Interviewer: The target is a bacterial protein containing a CENP-V/GFA domain. Its site spans strands and loops, where aromatic side chains sit among positively charged ones.

The target sequence: MPKSASAGIASGQCLCGRVAFEIDVPARWAWHDHSATSRRAHGAAYATYVGSWRKRFRIVSGADAISRYEDGTAKATRSFCGSCGSPLFYERVRSPHMVNISRALFSARTGREPLYHVAIEEAPDWAYAGAPLVPLKGFPGVVWQRAQRRKRGQREGMF

The starting minibinder, of 84 residues: MESEEFRRAIERIRERYLRLKAEYELPQSFDEYEEQVRSALRDAKNPDEALAMLRDAPFGQRLLRDPELRRLIREAYELYKRQQ

The predicted pose of the binder on its target:
């Protein structure tokens, strides 16, 4: 059932539709995660997550189809659909109040755009090279490319 | 309608946050952080839980190493409860 207009609800589901979930909008955070762990968990060049308070996240159907992988190295549990394999969310032991949910599985806006990147130094060299990234200071090795005027000569000499 | 005391508590959090944001060069604006704080105050059952929730949010472990920010958040929680 939808929440009031001021709260808003974003819904998502796994590939097969067996597991459905929702959050109260807005999500608390959103990011692109380039870590090897996230890439392996999703079979992808990076994974996009939204973070929600656990109290604002709920499984609305299919909880019995959820399978879990305990990642002892990262001290996290990764939940996925046991029927279709879709990675749904992960939870960190050290951050029990946050649930980190696969952004791609939502069918609606989550109220938070993924403008930040985590572990950018782990990004594969064949991955997407889009618009300049916003670095997160104090996190592993983000190379930030500042906006700069084009060098004189380089551009004009080529054309 | 919010009490004047609570608005002052949020303003003190703003002042402290902006100093920490500059020190750590954090990208998150206070408008975004205020939203997180208000959400945690609303959802937490006590001030320790509000702090724990904010610690779990991005940048939270670093921010909440600051004892003054922790104190200000506890004060805001108590004032929030009085309004309810």
């Amino acid at each position: 059932m939808p929440k009031s207009a001021s709260a808003g609800i974003a819904s998502g589901q796994c590939l097969c539709g067996r597991v459905a979930f929702e959050i109260d909008v807005p999500a608390r955070w959103a990011w692109h995660d380039h870590s090897a762990t996230s890439r392996r968990a999703h079979g992808a060049a990076y994974a996009t997550y939204v973070g929600s308070w656990r109290k604002r996240f709920r499984i609305v159907s299919g909880a019995d189809a959820i399978s879990r992988y305990e990642d002892g190295t990262a001290k996290a549990t990764r939940s996925f659909c046991g029927s279709c394999g879709s990675p749904l969310f992960y939870e960190r032991v050290r951050s029990p109040h946050m649930v980190n949910i696969s952004r791609a599985l939502f069918s609606a806006r989550t109220g938070r755009e993924p403008l930040y990147h985590v572990a950018i130094e782990e990004a594969p060299d064949w991955a997407y090279a889009g618009a300049p990234l916003v670095p997160l200071k104090g996190f592993p090795g983000v190379v930030w490319q500042r906006a700069q005027r084009r060098k004189r000569g380089q551009r004009e000499g080529m054309f | 309608m919010e009490s004047e005391e609570f608005r002052r508590a949020i303003e003190r959090i703003r002042e402290r946050y902006l100093r920490l944001k500059a020190e750590y060069e954090l990208p998150q604006s206070f408008d975004e952080y205020e939203e997180q704080v208000r959400s945690a105050l609303r959802d937490a059952k006590n001030p320790d839980e509000a702090l724990a929730m904010l610690r779990d949010a991005p940048f939270g472990q670093r921010l909440l190493r600051d004892p003054e920010l922790r104190r200000l958040i506890r004060e805001a929680y108590e004032l929030y409860k009085r309004q309810q």

How do they meet?

Designer: Every structure and change in binding here is computed, not measured. Binder helix 2 faces the target's R28, W53, R56 and R112. Helix 3 lies against the target's W53 and H97, and the following loop covers its W29. Each round makes swaps in the template, meaning the best binder so far.

Interviewer: What does P58→L + Q61→L do, in that loop and helix 4?

Designer: Predicted binding is much weaker. L58 still rests on target W29 and also reaches Y116, while L61 loses glutamine's faint contact with target R94 and S95. The contacts hardly explain the drop, though proline's rigid ring may help shape the loop.

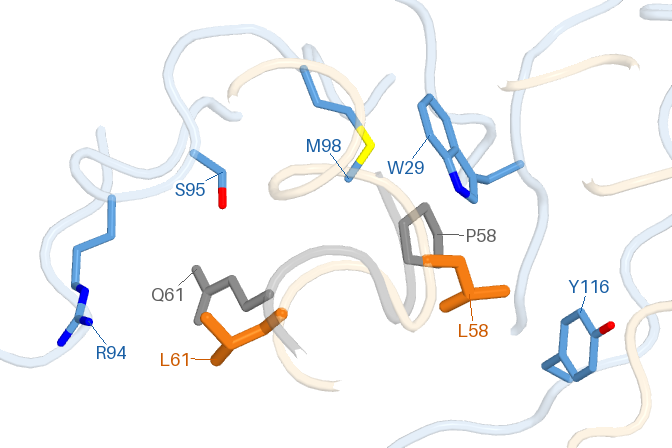
P58→L + Q61→L near target W29, R94, S95 and Y116, with old side chains gray, new ones orange and target residues blue. The close-ups each come from a single predicted structure, whose polar contacts are dashed; the text goes by what most predictions agree on, which may be fewer bonds.

Interviewer: And R7→L + E35→D, in helices 1 and 2?

Designer: That ranks higher and becomes the template. Position 7 has no lasting target contact either way. The shorter D35 keeps the salt bridges to target R28 and R112 but loses a backbone hydrogen bond to R28. The binder shifts, bringing its E32 against target Y116. A shorter acid may suit these arginines, although neither swap is tested alone.

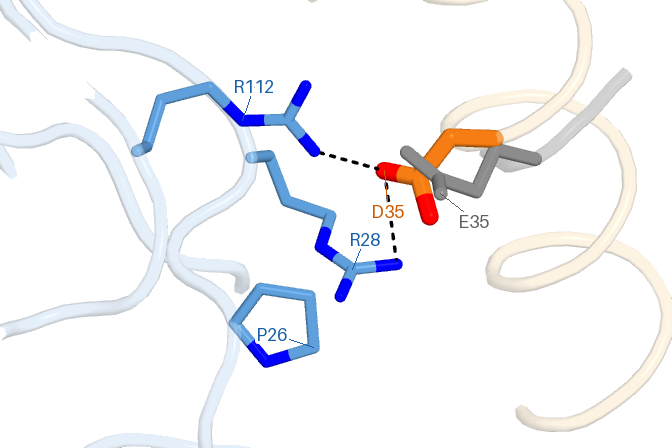
E35→D beside target P26, R28 and R112.

Interviewer: What about D43→M + R62→I, in helices 2 and 4?

Designer: Computed binding goes down sharply. D43 has a salt bridge to target R56 and a backbone hydrogen bond to K55, whereas methionine only leans on them. I62 loses a glancing contact with target G153, and the binder moves. Removing an acid from this positive patch is a plausible cost.

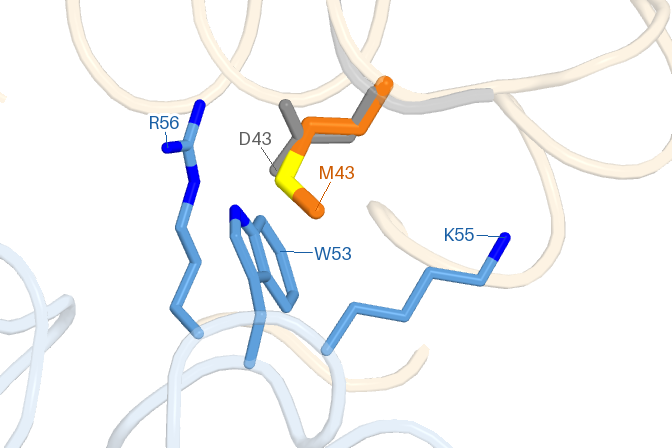
D43→M beside target W53, K55 and R56.

Interviewer: How does M53→I + D56→L fare, both in helix 3?

Designer: It ranks far lower, with no reliable placement on the target. In the template, M53 lies against target W53 and H97, while D56 touches target S95 and hydrogen-bonds to H97's backbone and side chain. Leucine's side chain cannot form those bonds, and branched isoleucine may fit less well than flexible methionine.

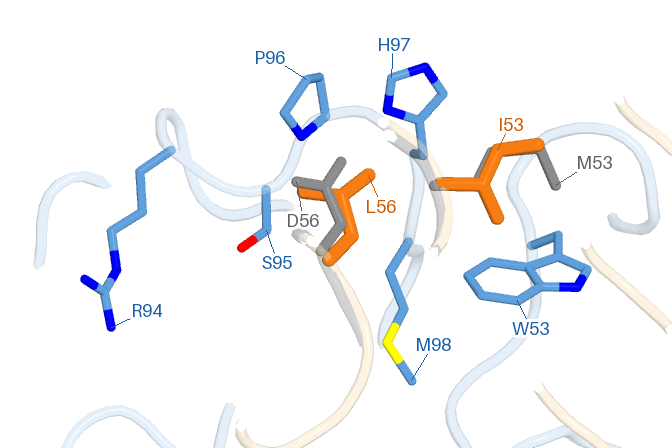
M53→I + D56→L overlaid on the earlier pose, near target W53, S95 and H97.

Interviewer: And D56→H + R62→L?

Designer: Predicted affinity is much lower. The complex is too uncertain to read new contacts from, but a bulky ring may not fit where D56 meets the target's H97 loop.

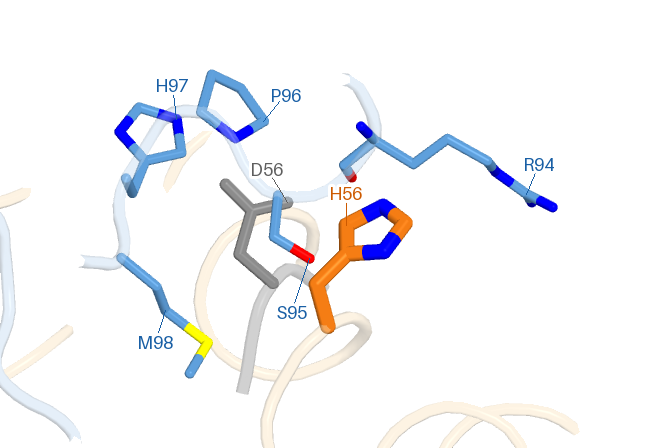
D56→H beside the target's R94 to M98 stretch.

Interviewer: What about D56→S + R62→I, at the same positions?

Designer: The pair is predicted to be harmless, ranking about level, so the template stays. S56 keeps the hydrogen bond to target H97's backbone, loses the one to its side chain, and bonds through its own backbone to target S95. I62 settles against target M158. So position 56 apparently can do without a charge, and D43→M looks the likelier cause of the earlier drop involving R62→I.

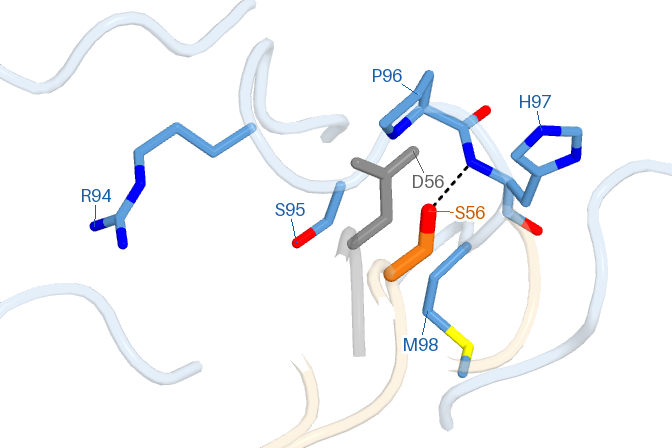
D56→S beside target S95, P96 and H97.

Interviewer: What happens with D56→S + A57→R, reaching into the loop?

Designer: Predicted binding is far weaker, and no dependable arrangement emerges. In the template, little A57 sits against target W53. Since serine is tolerated in the previous round, suspicion falls on arginine, which brings bulk and positive charge to an already positive site.

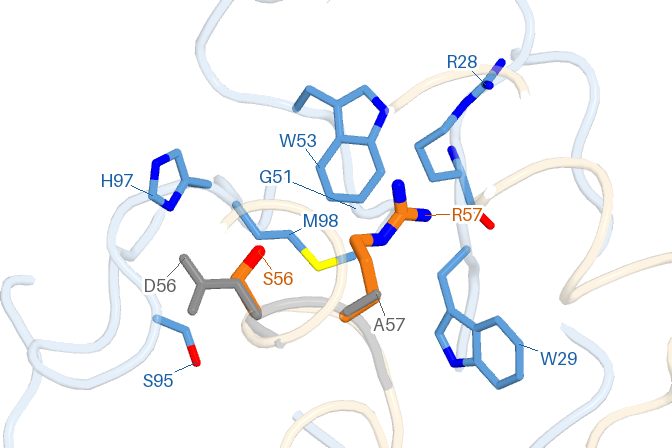
D56→S + A57→R overlaid on the earlier pose, near target W29, W53 and H97.

Interviewer: And E32→Q + A40→L, both in helix 2?

Designer: That is predicted to be very harmful. E32 rests on target Y116 and hydrogen-bonds to it, but in the shifted complex Q32 merely grazes target R112. L40 loses alanine's light touch on target W53. Either the missing charge or the added bulk could displace the helix.

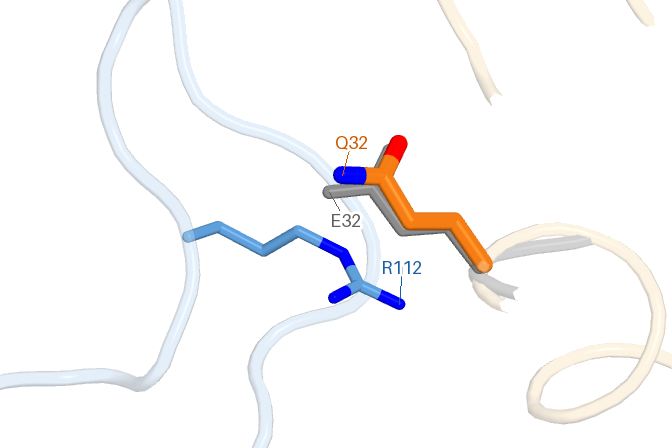
E32→Q near target R112, with the old binder overlaid on the new pose.

Interviewer: What comes of D56→E + P58→R?

Designer: Computed binding goes down a long way. E56 preserves the hydrogen bonds to target H97 and also touches P96. R58 stays on target W29 but lacks proline's contacts with M98 and F159, and binder A57 leaves target W53. That suggests a disturbed binder loop, without clearing the longer acid.

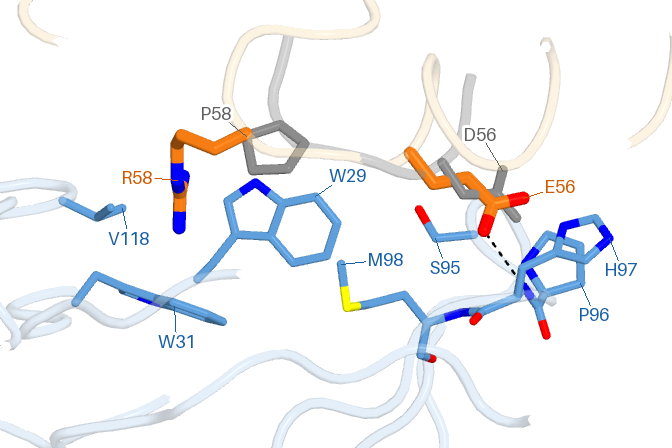
D56→E + P58→R near target W29, P96, H97 and M98.

Interviewer: And R42→T + D56→Y, in helices 2 and 3?

Designer: It ranks much lower. Threonine removes a positive charge close to target R28 and R56, which should ease repulsion. However, Y56 trades the bonds to target H97 for one to R94's backbone, and the binder shifts, taking its E32 off target Y116. Tyrosine is probably too large for aspartate's place.

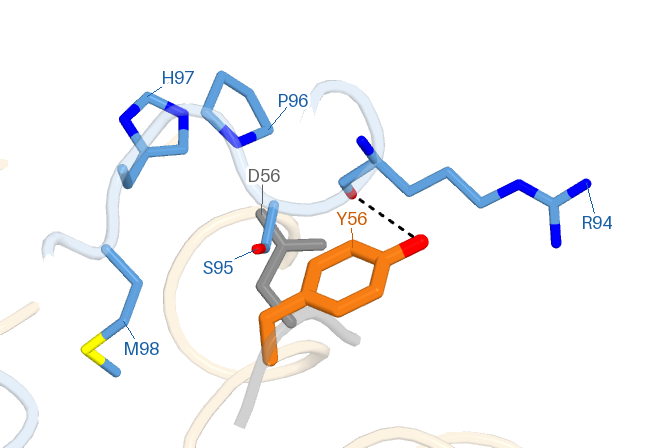
D56→Y beside target R94, S95 and H97.

Interviewer: What about S39→V + P58→L, in helix 2 and the loop?

Designer: Predicted affinity is far lower, with no trustworthy bound structure. S39 hydrogen-bonds to target R28 and W53, and valine lacks the hydroxyl for that. P58→L also features in the first round's drop, so either swap could be responsible.

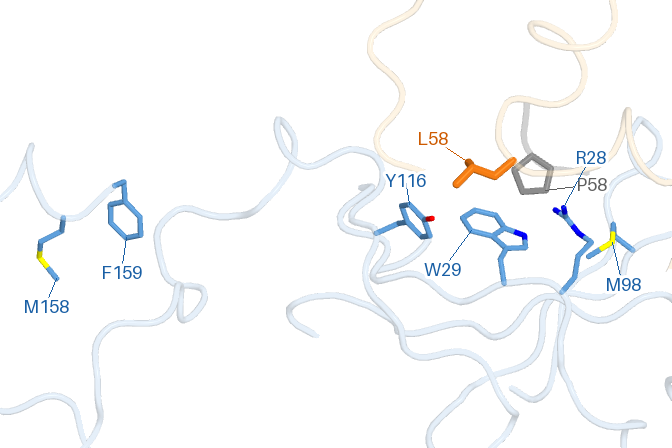
P58→L near target W29, M98, Y116 and F159.

Interviewer: And M53→V + R62→T?

Designer: These swaps are predicted to be very harmful, and the binder's position is again uncertain. Valine may be too short to span target W53 and H97 as methionine does. Like isoleucine, it also branches near the backbone, which helices tend to disfavor. Neither replacement is tested alone, though.

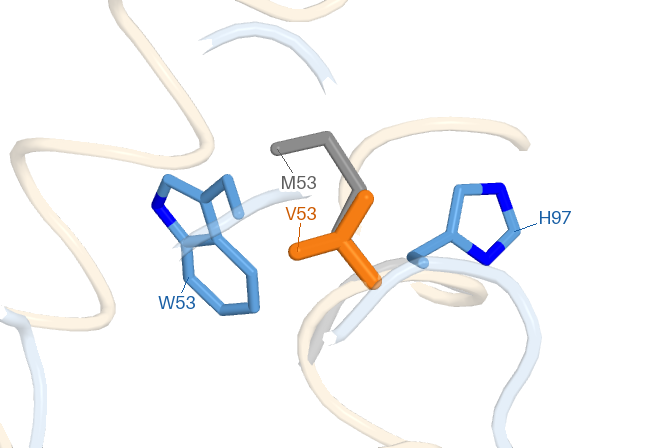
M53→V overlaid on the earlier pose, beside target W53 and H97.

Interviewer: How does E23→R + Q36→N fare, in helices 1 and 2?

Designer: Predicted binding is stronger, and this becomes the template. Position 23 makes no stable target contact before or after. N36 retains glutamine's hydrogen bond to target R28's backbone and adds bonds to the side chains of R28 and R112. As the binder shifts, its E32 meets target R112 and its S39 presses on target W53. The shorter amide is the likelier contributor, perhaps by seating helix 2 more snugly.

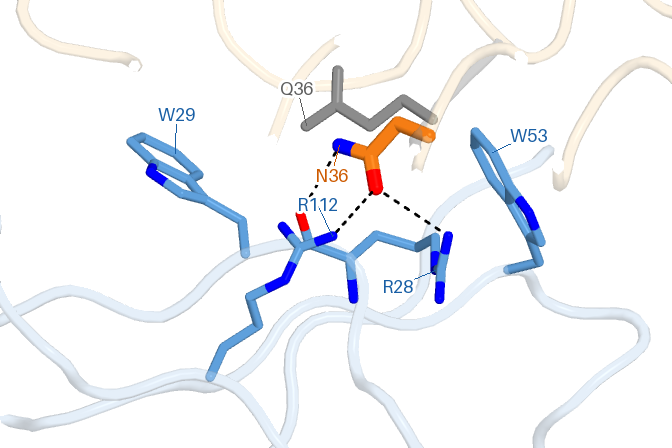
Q36→N among target R28, W29, W53 and R112.

Interviewer: What does A52→S + P58→W do, in helix 3 and the loop?

Designer: Computed binding goes down. S52 turns a faint contact with target H97 into a hydrogen bond, and W58 reaches beyond target W29 to W31 and V118. Meanwhile, binder D56 loses its bond to the H97 side chain. That loss, or a loop without proline, may outweigh the added contacts.

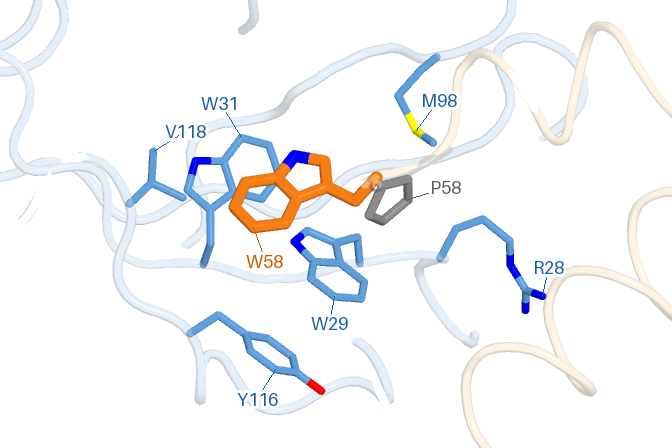
P58→W near target W29, W31 and V118.

Interviewer: And Q28→F + N36→M, in the binder's earlier loop and helix 2?

Designer: It ranks lower. F28 lies on target W29, where glutamine only brushes Y116. But M36 gives up asparagine's hydrogen bonds to target R28 and R112 and scarcely meets the surface. The aromatic contact seemingly cannot replace that polar network.

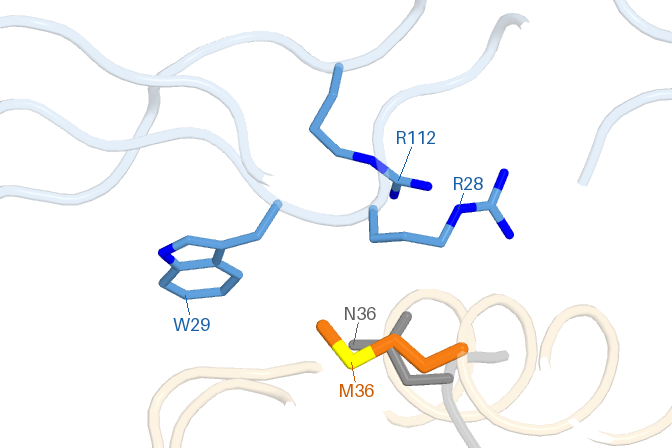
N36→M near target R28, W29 and R112.

Interviewer: Which design comes out best?

Designer: The one carrying R7→L + E23→R + E35→D + Q36→N. It ranks far higher than the start, and its interface is predicted with confidence.

Its sequence: MESEEFLRAIERIRERYLRLKARYELPQSFDEYEDNVRSALRDAKNPDEALAMLRDAPFGQRLLRDPELRRLIREAYELYKRQQ

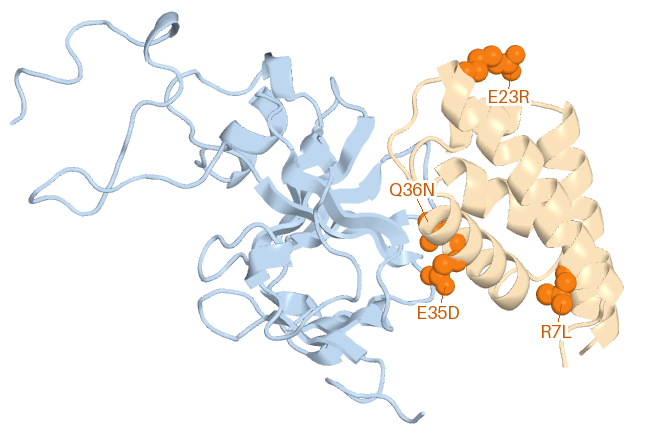
The final complex, with the target pale blue, the binder pale orange and side chains that differ from the start as orange spheres.

Interviewer: So what does this target want from a binder?

Designer: The predictions favor an acidic, polar face on helix 2. That means short D35 and N36 at target R28 and R112, E32 at target R112 and Y116, the S39 hydroxyl at target R28 and W53, and D43 opposite target R56. In helix 3, E49 pairs with target K55, flexible M53 covers target W53 and H97, and a small hydrogen-bonding residue at 56, aspartate or serine, meets H97's backbone. In the loop, they favor compact A57 and P58 against target W53 and W29.

Because the swaps come in pairs, these individual preferences are inferences. Still, the predictions argue against hydrophobic replacements on helix 2's polar face, isoleucine or valine at binder position 53, and bulky residues at binder positions 56 to 58, even when they touch more of the target.